# Nanobody edits at the surface of a death-on-curing family toxin

Target, a type II toxin-antitoxin system death-on-curing family toxin from Chloroflexota: MPSNDSKPIHALSASDLYNLNDAVTEGHTFVRDLHLLNSAARRPNQVVFGEVQYPTLVEKAAVLLHSLAYHHLFADGNKRTAALGAALFLERNDHRLTWDEATARAFILEIAQGELDVPQIAERLARWIAPREEES

Starting nanobody (VHH): QVQLVESGGGLVQAGGSLRLSCAASGSISSVIQMGWYRQAPGKERELVAAINVRSGRTYYADSVKGRFTISRDNAKNTVYLQMNSLKPEDTAVYYCAAIRRYSMPQYWGQGTQVTVSS

The two are predicted to dock like this:
């Protein structure tokens, strides 16, 4: 029988994030800080002293988005990688982002400029998350 | 399980040149990026130059563009950093680093000191 966290949430690997940046930069991917890249991949499912740090899907997506947009993990394409990373993360977990490109770009720019923390990102992001049709 | 061995550091006068070498061994078939980082005392480690192993494309930090050249000898699995027109600001410990595909582990050499005197 499953516990409160019985449905595993499928994280993106550091390799997944690398490949997203590779796609948006058309093969010009360079990791500036691999420690931060690996941290971005692990943070959504981070457990500290038995406590899940980001328990909801929205909070996990928010911390991923923050990690990719605010920290300069790659030499280029960080904001576009953040948008695609959040979208791919949610799709792997039976949800989709409903935001349009202009809305996403503006929101991610606020994150990149340090204007939002993870709880604020999660609150805003929740407005654009919907179940995928087969899973609703 | 990638080992990295740096060589070529030392003391040089401003305007001089040095060539750093980094030989990779071990589980190297999945290495996707190799490069050089540097860390001056009291400062954060920064990426200086990198090369994509598959494509051969290169990256340079703005502070070294036009002065430093990264290259790779595929047969020897060795990466070189040619450092020309050296400045006192280039003084740092230079670390070779490699990233493997799967899981994206990063491997570091022990570092080599570069000191540029005025």
């Amino acid at each position: 029988m499953p516990s409160n966290d019985s449905k595993p949430i499928h994280a993106l690997s550091a390799s997944d994030l690398y490949n997203l940046n590779d796609a948006v930069t058309e093969g010009h991917t360079f990791v500036r800080d691999l420690h931060l890249l690996n941290s971005a991949a692990r943070r959504p499912n981070q457990v500290v002293f038995g406590e899940v740090q980001y328990p909801t899907l929205v909070e996990k997506a928010a911390v991923l988005l923050h990690s990719l947009a605010y920290h300069h993990l790659f030499a280029d394409g960080n904001k576009r990688t953040a948008a695609l990373g959040a979208a791919l993360f949610l799709e792997r977990n039976d949800h989709r982002l409903t935001w349009d490109e202009a809305t996403a770009r503006a929101f991610i720019l606020e994150i990149a400029q340090g204007e939002l923390d993870v709880p604020q990102i999660a609150e805003r992001l929740a407005r654009w998350i919907a179940p995928r049709e087969e899973e609703s | 399980q990638v080992q990295l061995v740096e060589s070529g550091g030392g003391l040089v006068q401003a305007g001089g040149s040095l060539r750093l070498s980094c030989a990779a061994s071990g589980s190297i078939s999945s290495v996707i990026q190799m490069g050089w980082y540097r860390q001056a005392p009291g400062k954060e480690r920064e990426l200086v130059a990198a090369i994509n192993v598959r494509s051969g494309r290169t990256y340079y930090a703005d502070s070294v563009k036009g002065r430093f050249t990264i290259s790779r000898d595929n047969a020897k699995n060795t990466v070189y950093l040619q450092m020309n027109s050296l400045k006192p600001e280039d003084t740092a410990v230079y670390y070779c680093a490699a990233i493997r595909r799967y899981s994206m582990p990063q491997y570091w050499g022990q570092g080599t000191q570069v000191t540029v005197s005025s």

The site centers on a target loop carrying His28, Phe30, Val31 and Arg32, flanked by helices bearing Tyr18, Leu34 and Asn38. It offers both nonpolar side chains and backbone groups available for hydrogen bonding. Numbering runs sequentially along each chain and follows no antibody scheme. All structures and binding effects described here are computed, and none is an experimental observation.

## I32V

Binder Ile32 in CDR1 rests against target Tyr18. Shortening it to valine leaves predicted binding about the same, so the starting sequence remains the working design. The variant has no reliably modelled pose, leaving the fate of that contact unknown.

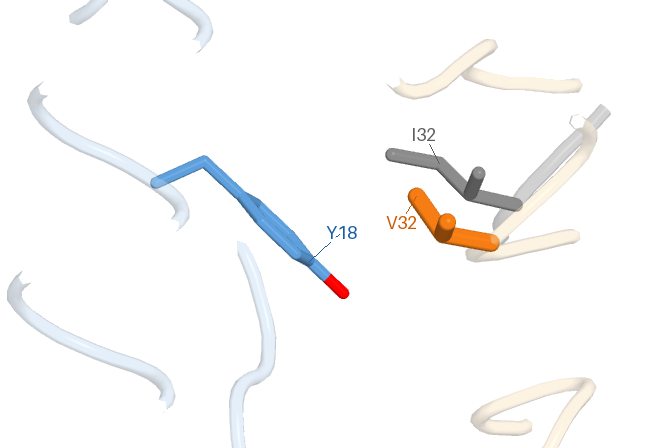
I32V beside target Tyr18, with the old side chain in gray, the new one in orange and the target in blue. Throughout, dashed lines are the polar contacts of just the one model drawn; a bond that most other predictions lack is treated as absent in the text.

## Y59F, R101P and Q106N

In CDR2, Tyr59 lies against target Phe30 and Ala75; in CDR3, Arg101 grazes target Ser15 and Gln106 meets target Leu34. Together these edits are computed to be unfavorable and are dropped. The pose is uncertain, so the lost hydroxyl, the proline constraint and the shorter amide all remain possible causes.

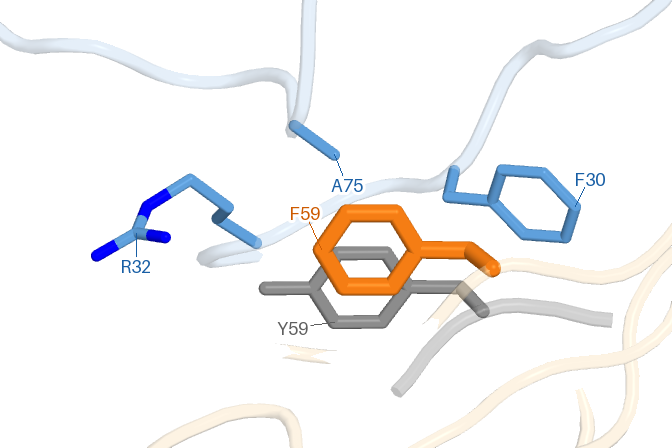
Y59F with target Phe30, Arg32 and Ala75.

## I32G, N52L and S103I

Binder Ile32 contacts target Tyr18, to which CDR2 Asn52 hydrogen-bonds, while CDR3 Ser103 skims target Ala14 and Asn38. The variant is predicted to bind worse and is set aside. No dependable pose emerges; a looser CDR1 or the missing amide could contribute.

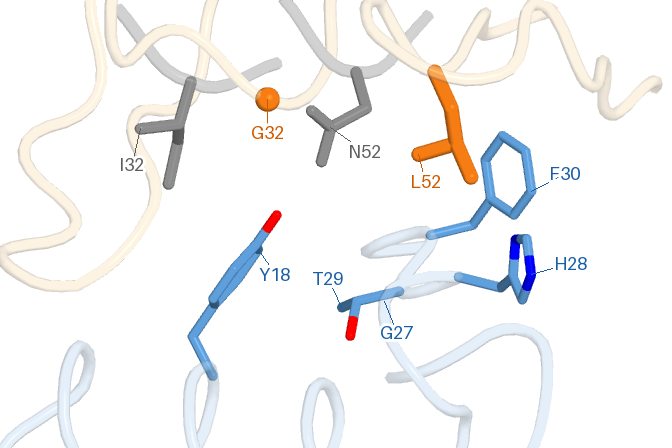
N52L and I32G with target Tyr18 and Gly27 through Phe30.

## I51F

Binder Ile51 in CDR2 makes only glancing contact with target Phe30. Phenylalanine brings a large predicted gain and enters the working design.

The ring itself hardly reaches the target, but its neighbors gain contacts. Binder Asn52 and Ser55 hydrogen-bond to the backbone of target Thr29 and Gly27, respectively, and binder Arg54 forms a salt bridge with target Asp22. The benefit may therefore come from repositioning CDR2.

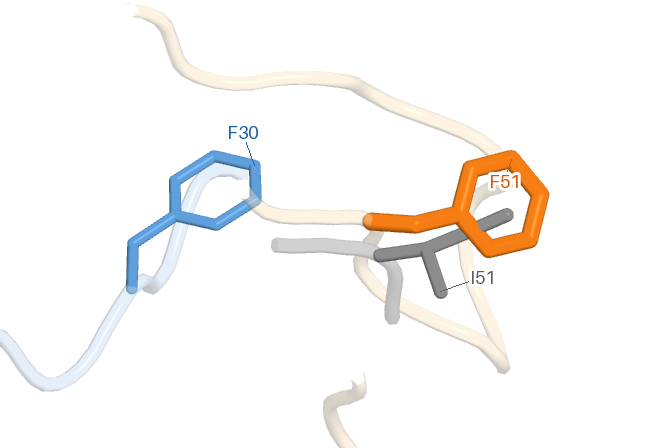
I51F with target Phe30.

## I99W

Ile99 in CDR3 sits against target Val31 and Leu34. Tryptophan is computed to be strongly unfavorable, and isoleucine stays. Although the variant cannot be placed reliably, an indole is plausibly too bulky for this aliphatic patch.

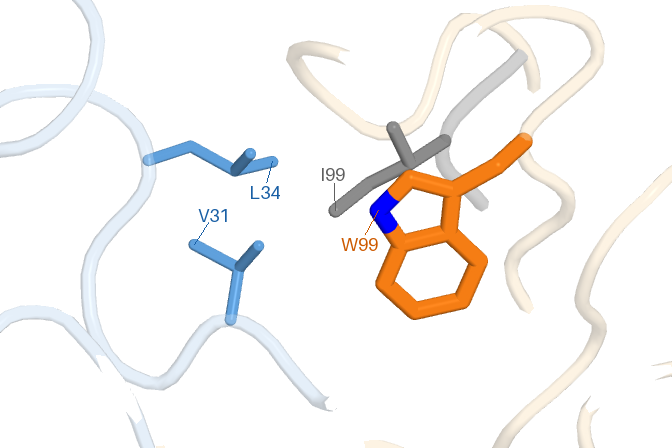
I99W with target Val31 and Leu34.

## F51L

Binder Phe51, at the fringe of target Phe30, becomes leucine. The predicted loss is large, so phenylalanine is retained. Binder Arg57 gains a hydrogen bond to the backbone of target Glu26, but binder Asn52 and Ser55 lose theirs to target Thr29 and Gly27. Leucine seems to support a less suitable CDR2 shape.

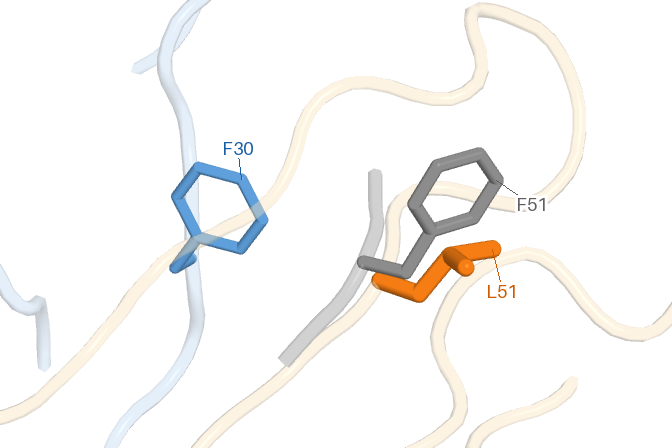
F51L with target Phe30.

## N52T, T58M and I99M

Binder Asn52 bonds to the target Thr29 backbone and contacts target Phe30, which binder Thr58 brushes; binder Ile99 covers target Val31 and Leu34. This combination is predicted to bind far worse and is discarded. Its pose is unresolved. Altering two direct contacts, at positions 52 and 99, is a likely cause, though neither is isolated.

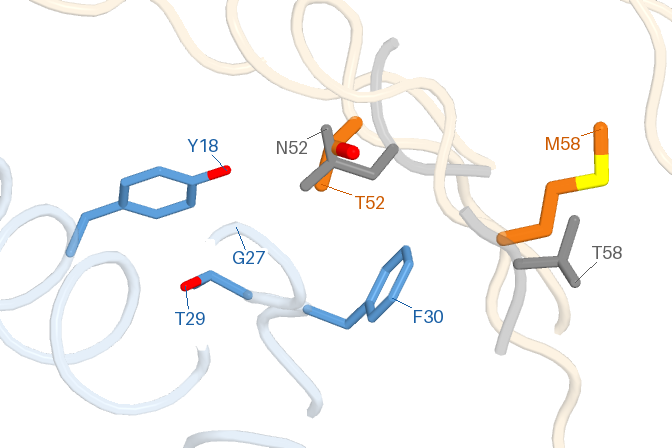
N52T and T58M with target Tyr18, Gly27, Thr29 and Phe30.

## Q33Y

Gln33 in CDR1 lies along target Phe30 and Val31 and hydrogen-bonds to the latter's backbone. Tyrosine gives a predicted loss and is not kept.

The backbone bond survives, and binder Tyr37 and Ser55 gain contacts with target Leu34 and Gly27. However, binder residues 33 and 99 lose packing against target Val31, binder Met104 leaves target Leu34, and binder Arg54 trades its salt bridge for a hydrogen bond to target Asn19. The ring appears to fit only by disturbing its surroundings.

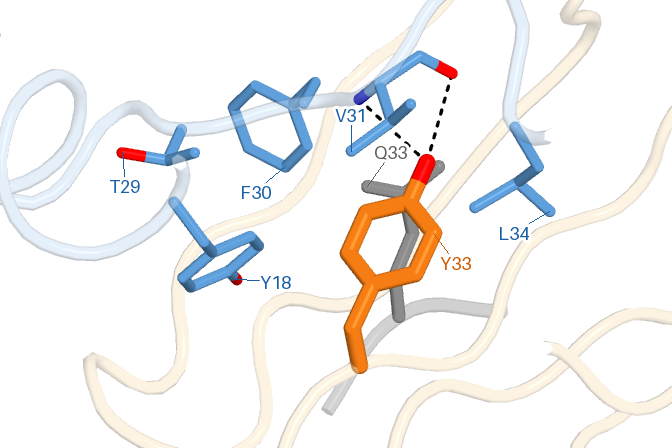
Q33Y with target Tyr18, Thr29, Phe30, Val31 and Leu34.

## R54G

Glycine replaces CDR2 Arg54, the salt-bridge partner of target Asp22. Predicted binding is essentially unchanged, and the working design keeps arginine. Gly54 has no persistent target contact, while binder Asn52 gains a hydrogen bond to target Tyr18. Either that bond compensates or the salt bridge contributes little, as is common for exposed ion pairs.

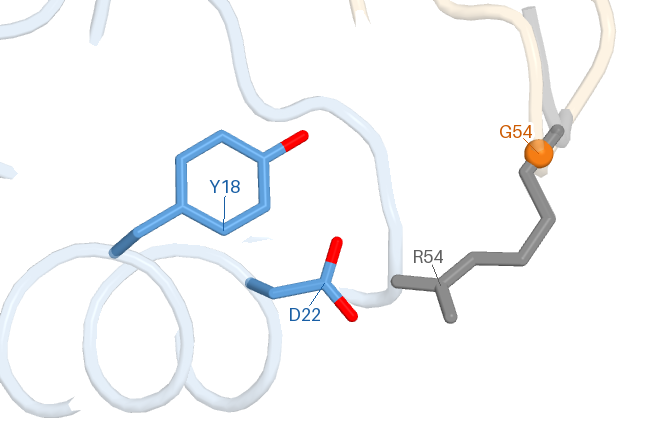
R54G with target Tyr18 and Asp22.

## P105K

Pro105 in CDR3 only skims target Leu34. Lysine is computed to be favorable and is carried forward. Its own contact is equally marginal, but neighboring Met104 recovers a hydrogen bond, seen in the starting design, from its backbone to target Asn38. Removing the proline ring may let CDR3 settle into that geometry.

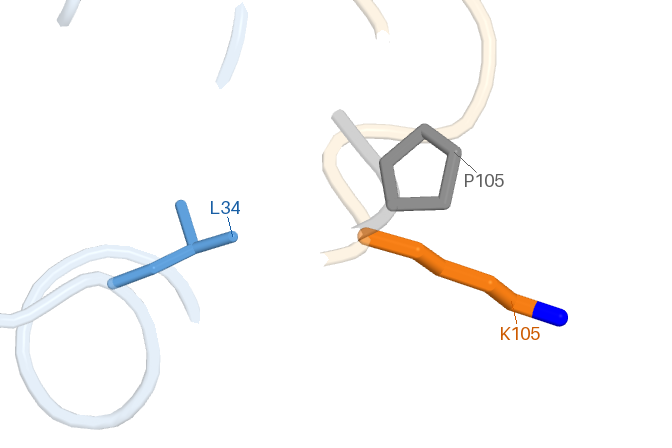
P105K with target Leu34.

## R57F, T58L and Y59G

In CDR2, Arg57 lies against and hydrogen-bonds to target His28, Thr58 grazes target Phe30, and Tyr59 covers target Phe30 and Ala75. A large predicted loss follows, and the variant is dropped.

Binder Phe57 contacts target His28 and Phe30 without the hydrogen bond, and Gly59 scarcely reaches the target. Binder Leu47 and Asn52 also lose packing against target Arg32 and Phe30, respectively. Removal of the tyrosine ring is a plausible but unisolated cause.

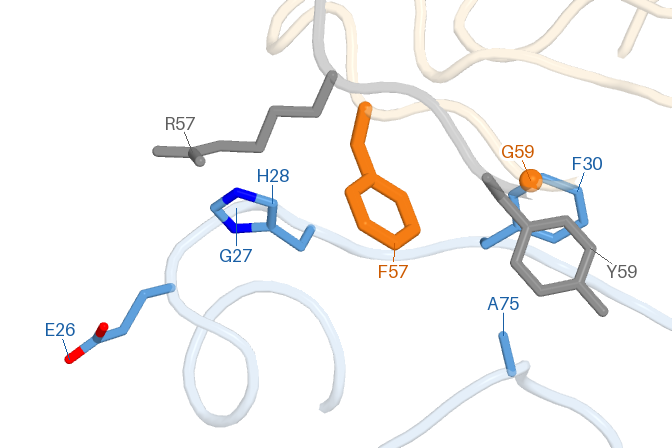
R57F and Y59G with target Glu26, Gly27, His28, Phe30 and Ala75.

## T58L

Binder Thr58, in marginal contact with target Phe30, now changes to leucine alone. The edit is computed to be neutral and is not adopted here. Leucine is just as peripheral, suggesting that the preceding loss involves the edits at positions 57 or 59.

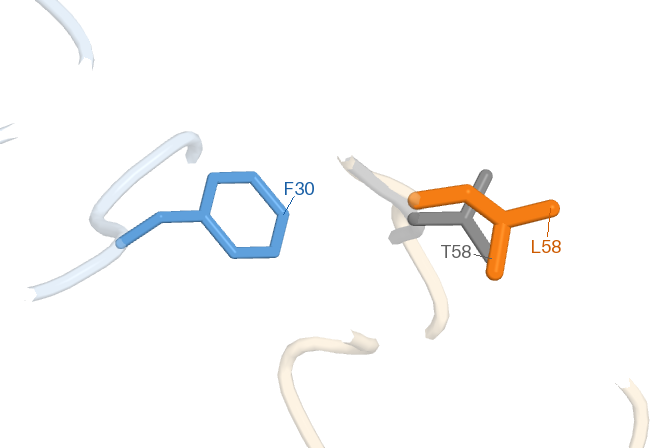
T58L with target Phe30.

## R57S, T58L and R100L

Binder Arg57 engages target His28, binder Thr58 brushes target Phe30, and CDR3 Arg100 has no lasting target contact. The variant is predicted to bind better and becomes the working design.

Ser57 preserves both the hydrogen bond and packing with target His28 and also meets target Phe30, while neither leucine adds a contact. Since T58L alone is neutral, the gain may reflect a closer fit at position 57, an indirect effect of R100L, or the combination.

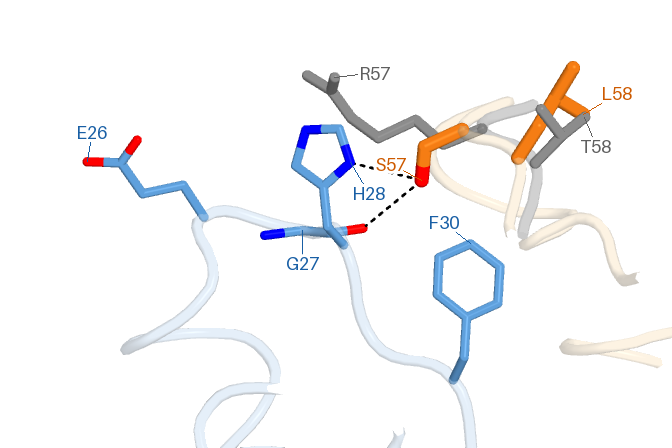
R57S and T58L with target Glu26, Gly27, His28 and Phe30.

## I28V

Binder Ile28 in CDR1 makes no consistent contact with the target. Valine produces no appreciable predicted change and is not retained. It too stays off the interface, which probably explains why the missing methyl group matters little.

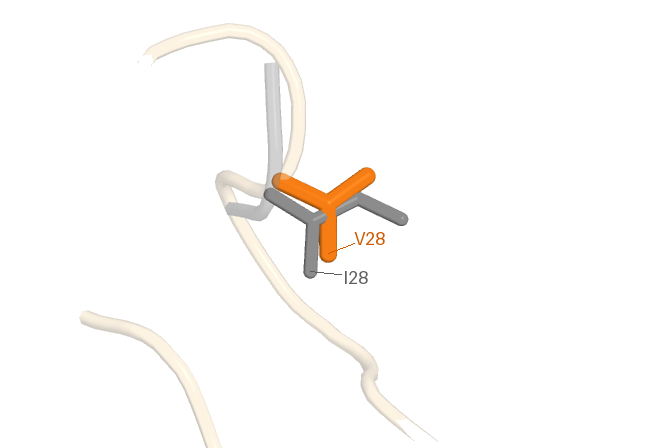
I28V, with no target residue near enough to be drawn.

## Q33V

Valine replaces binder Gln33, which contacts target Phe30 and Val31 and bonds to the Val31 backbone. The edit is computed to be highly unfavorable, so glutamine remains. The pose is uncertain, but a short, branched, nonpolar side chain presumably supplies neither the reach nor the hydrogen bond.

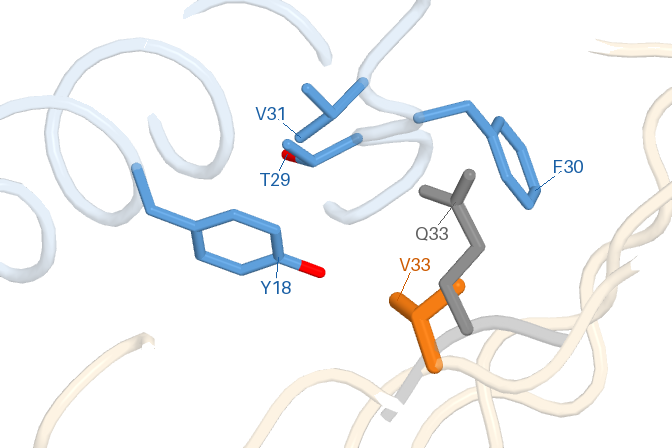
Q33V with target Tyr18, Thr29, Phe30 and Val31.

## G56D

Gly56 in CDR2 has no stable target partner. With aspartate, predicted binding is about level, and glycine stays. Asp56 also lacks a steady contact, while binder Arg54 loses its salt bridge to target Asp22 and binder Ser57 its hydrogen bond to target His28. Both interactions may thus be dispensable.

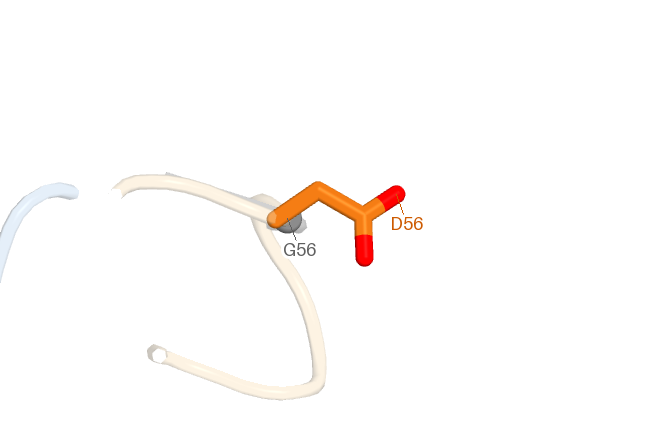
G56D, with no target residue close enough to appear.

## F51I, R54K and S57R

In CDR2, Phe51 grazes target Phe30, Arg54 pairs with target Asp22, and Ser57 engages target His28 and Phe30. The combination is predicted to bind about equally well, leaving the working design unchanged.

Ile51 remains peripheral, Lys54 forms no salt bridge, and Arg57 makes the same contacts as serine. Given the earlier effect of I51F, its reversal is surprisingly well tolerated. The contacts do not explain this; the value of Phe51 may depend on the surrounding sequence.

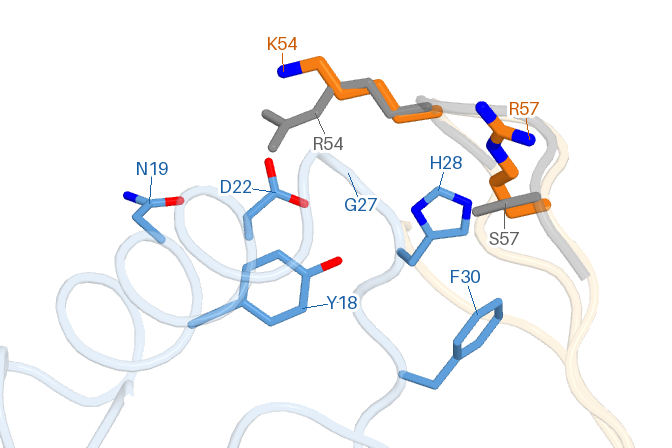
S57R and R54K with target Tyr18, Asn19, Asp22, Gly27, His28 and Phe30.

## N52V

Binder Asn52 now hydrogen-bonds to target Tyr18 and the target Thr29 backbone while resting against target Phe30. Valine causes a large predicted loss and is rejected. No trustworthy pose is available, but the loss of the amide's hydrogen bonds is a likely reason.

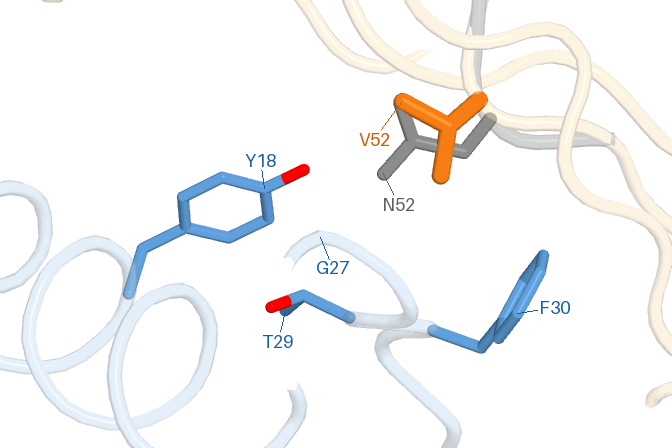
N52V with target Tyr18, Gly27, Thr29 and Phe30.

## The final design and what the target favors

The best design carries I51F, R57S, T58L, R100L and P105K. Its interface is modelled with confidence, and it is predicted to bind far better than the starting nanobody.

Final sequence: QVQLVESGGGLVQAGGSLRLSCAASGSISSVIQMGWYRQAPGKERELVAAFNVRSGSLYYADSVKGRFTISRDNAKNTVYLQMNSLKPEDTAVYYCAAILRYSMKQYWGQGTQVTVSS

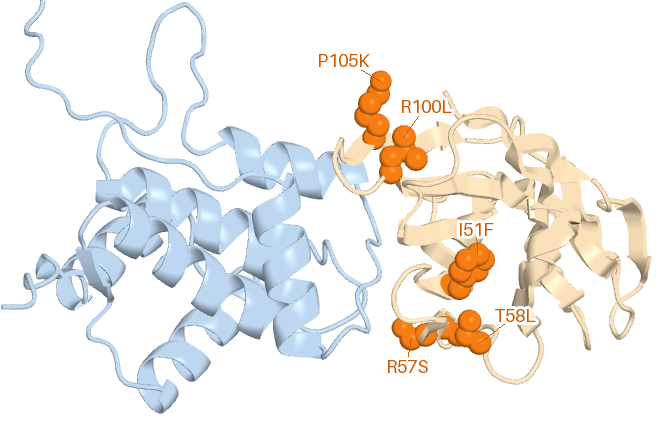
The final complex, with the target in pale blue, the binder in pale orange and side chains that differ from the start as orange spheres.

The predictions favor a binder that hydrogen-bonds to the backbone of the target loop from Gly27 to Arg32 while surrounding its Phe30. Binder Gln33 and Asn52 appear central, with amide side chains that do both jobs, and binder Ser55 and framework Tyr37 add further bonds to that backbone. Around them, binder Ala50 and aromatic Tyr59 meet target Phe30, and medium-sized, aliphatic Ile99 suits target Val31 and Leu34.

Binder positions that hardly reach the target also matter, probably through loop shape. Lysine is favored over proline at 105, and phenylalanine over leucine at 51, where isoleucine can also serve in some settings. Position 57 accepts serine or arginine against target His28, while positions 28, 54, 56 and 58 tolerate the single edits tried.

The predictions argue against valine or tyrosine at binder position 33, valine at 52 and tryptophan at 99. Less directly, since the evidence comes from combined edits, they also discourage other replacements of Asn52 and removal of the Tyr59 ring.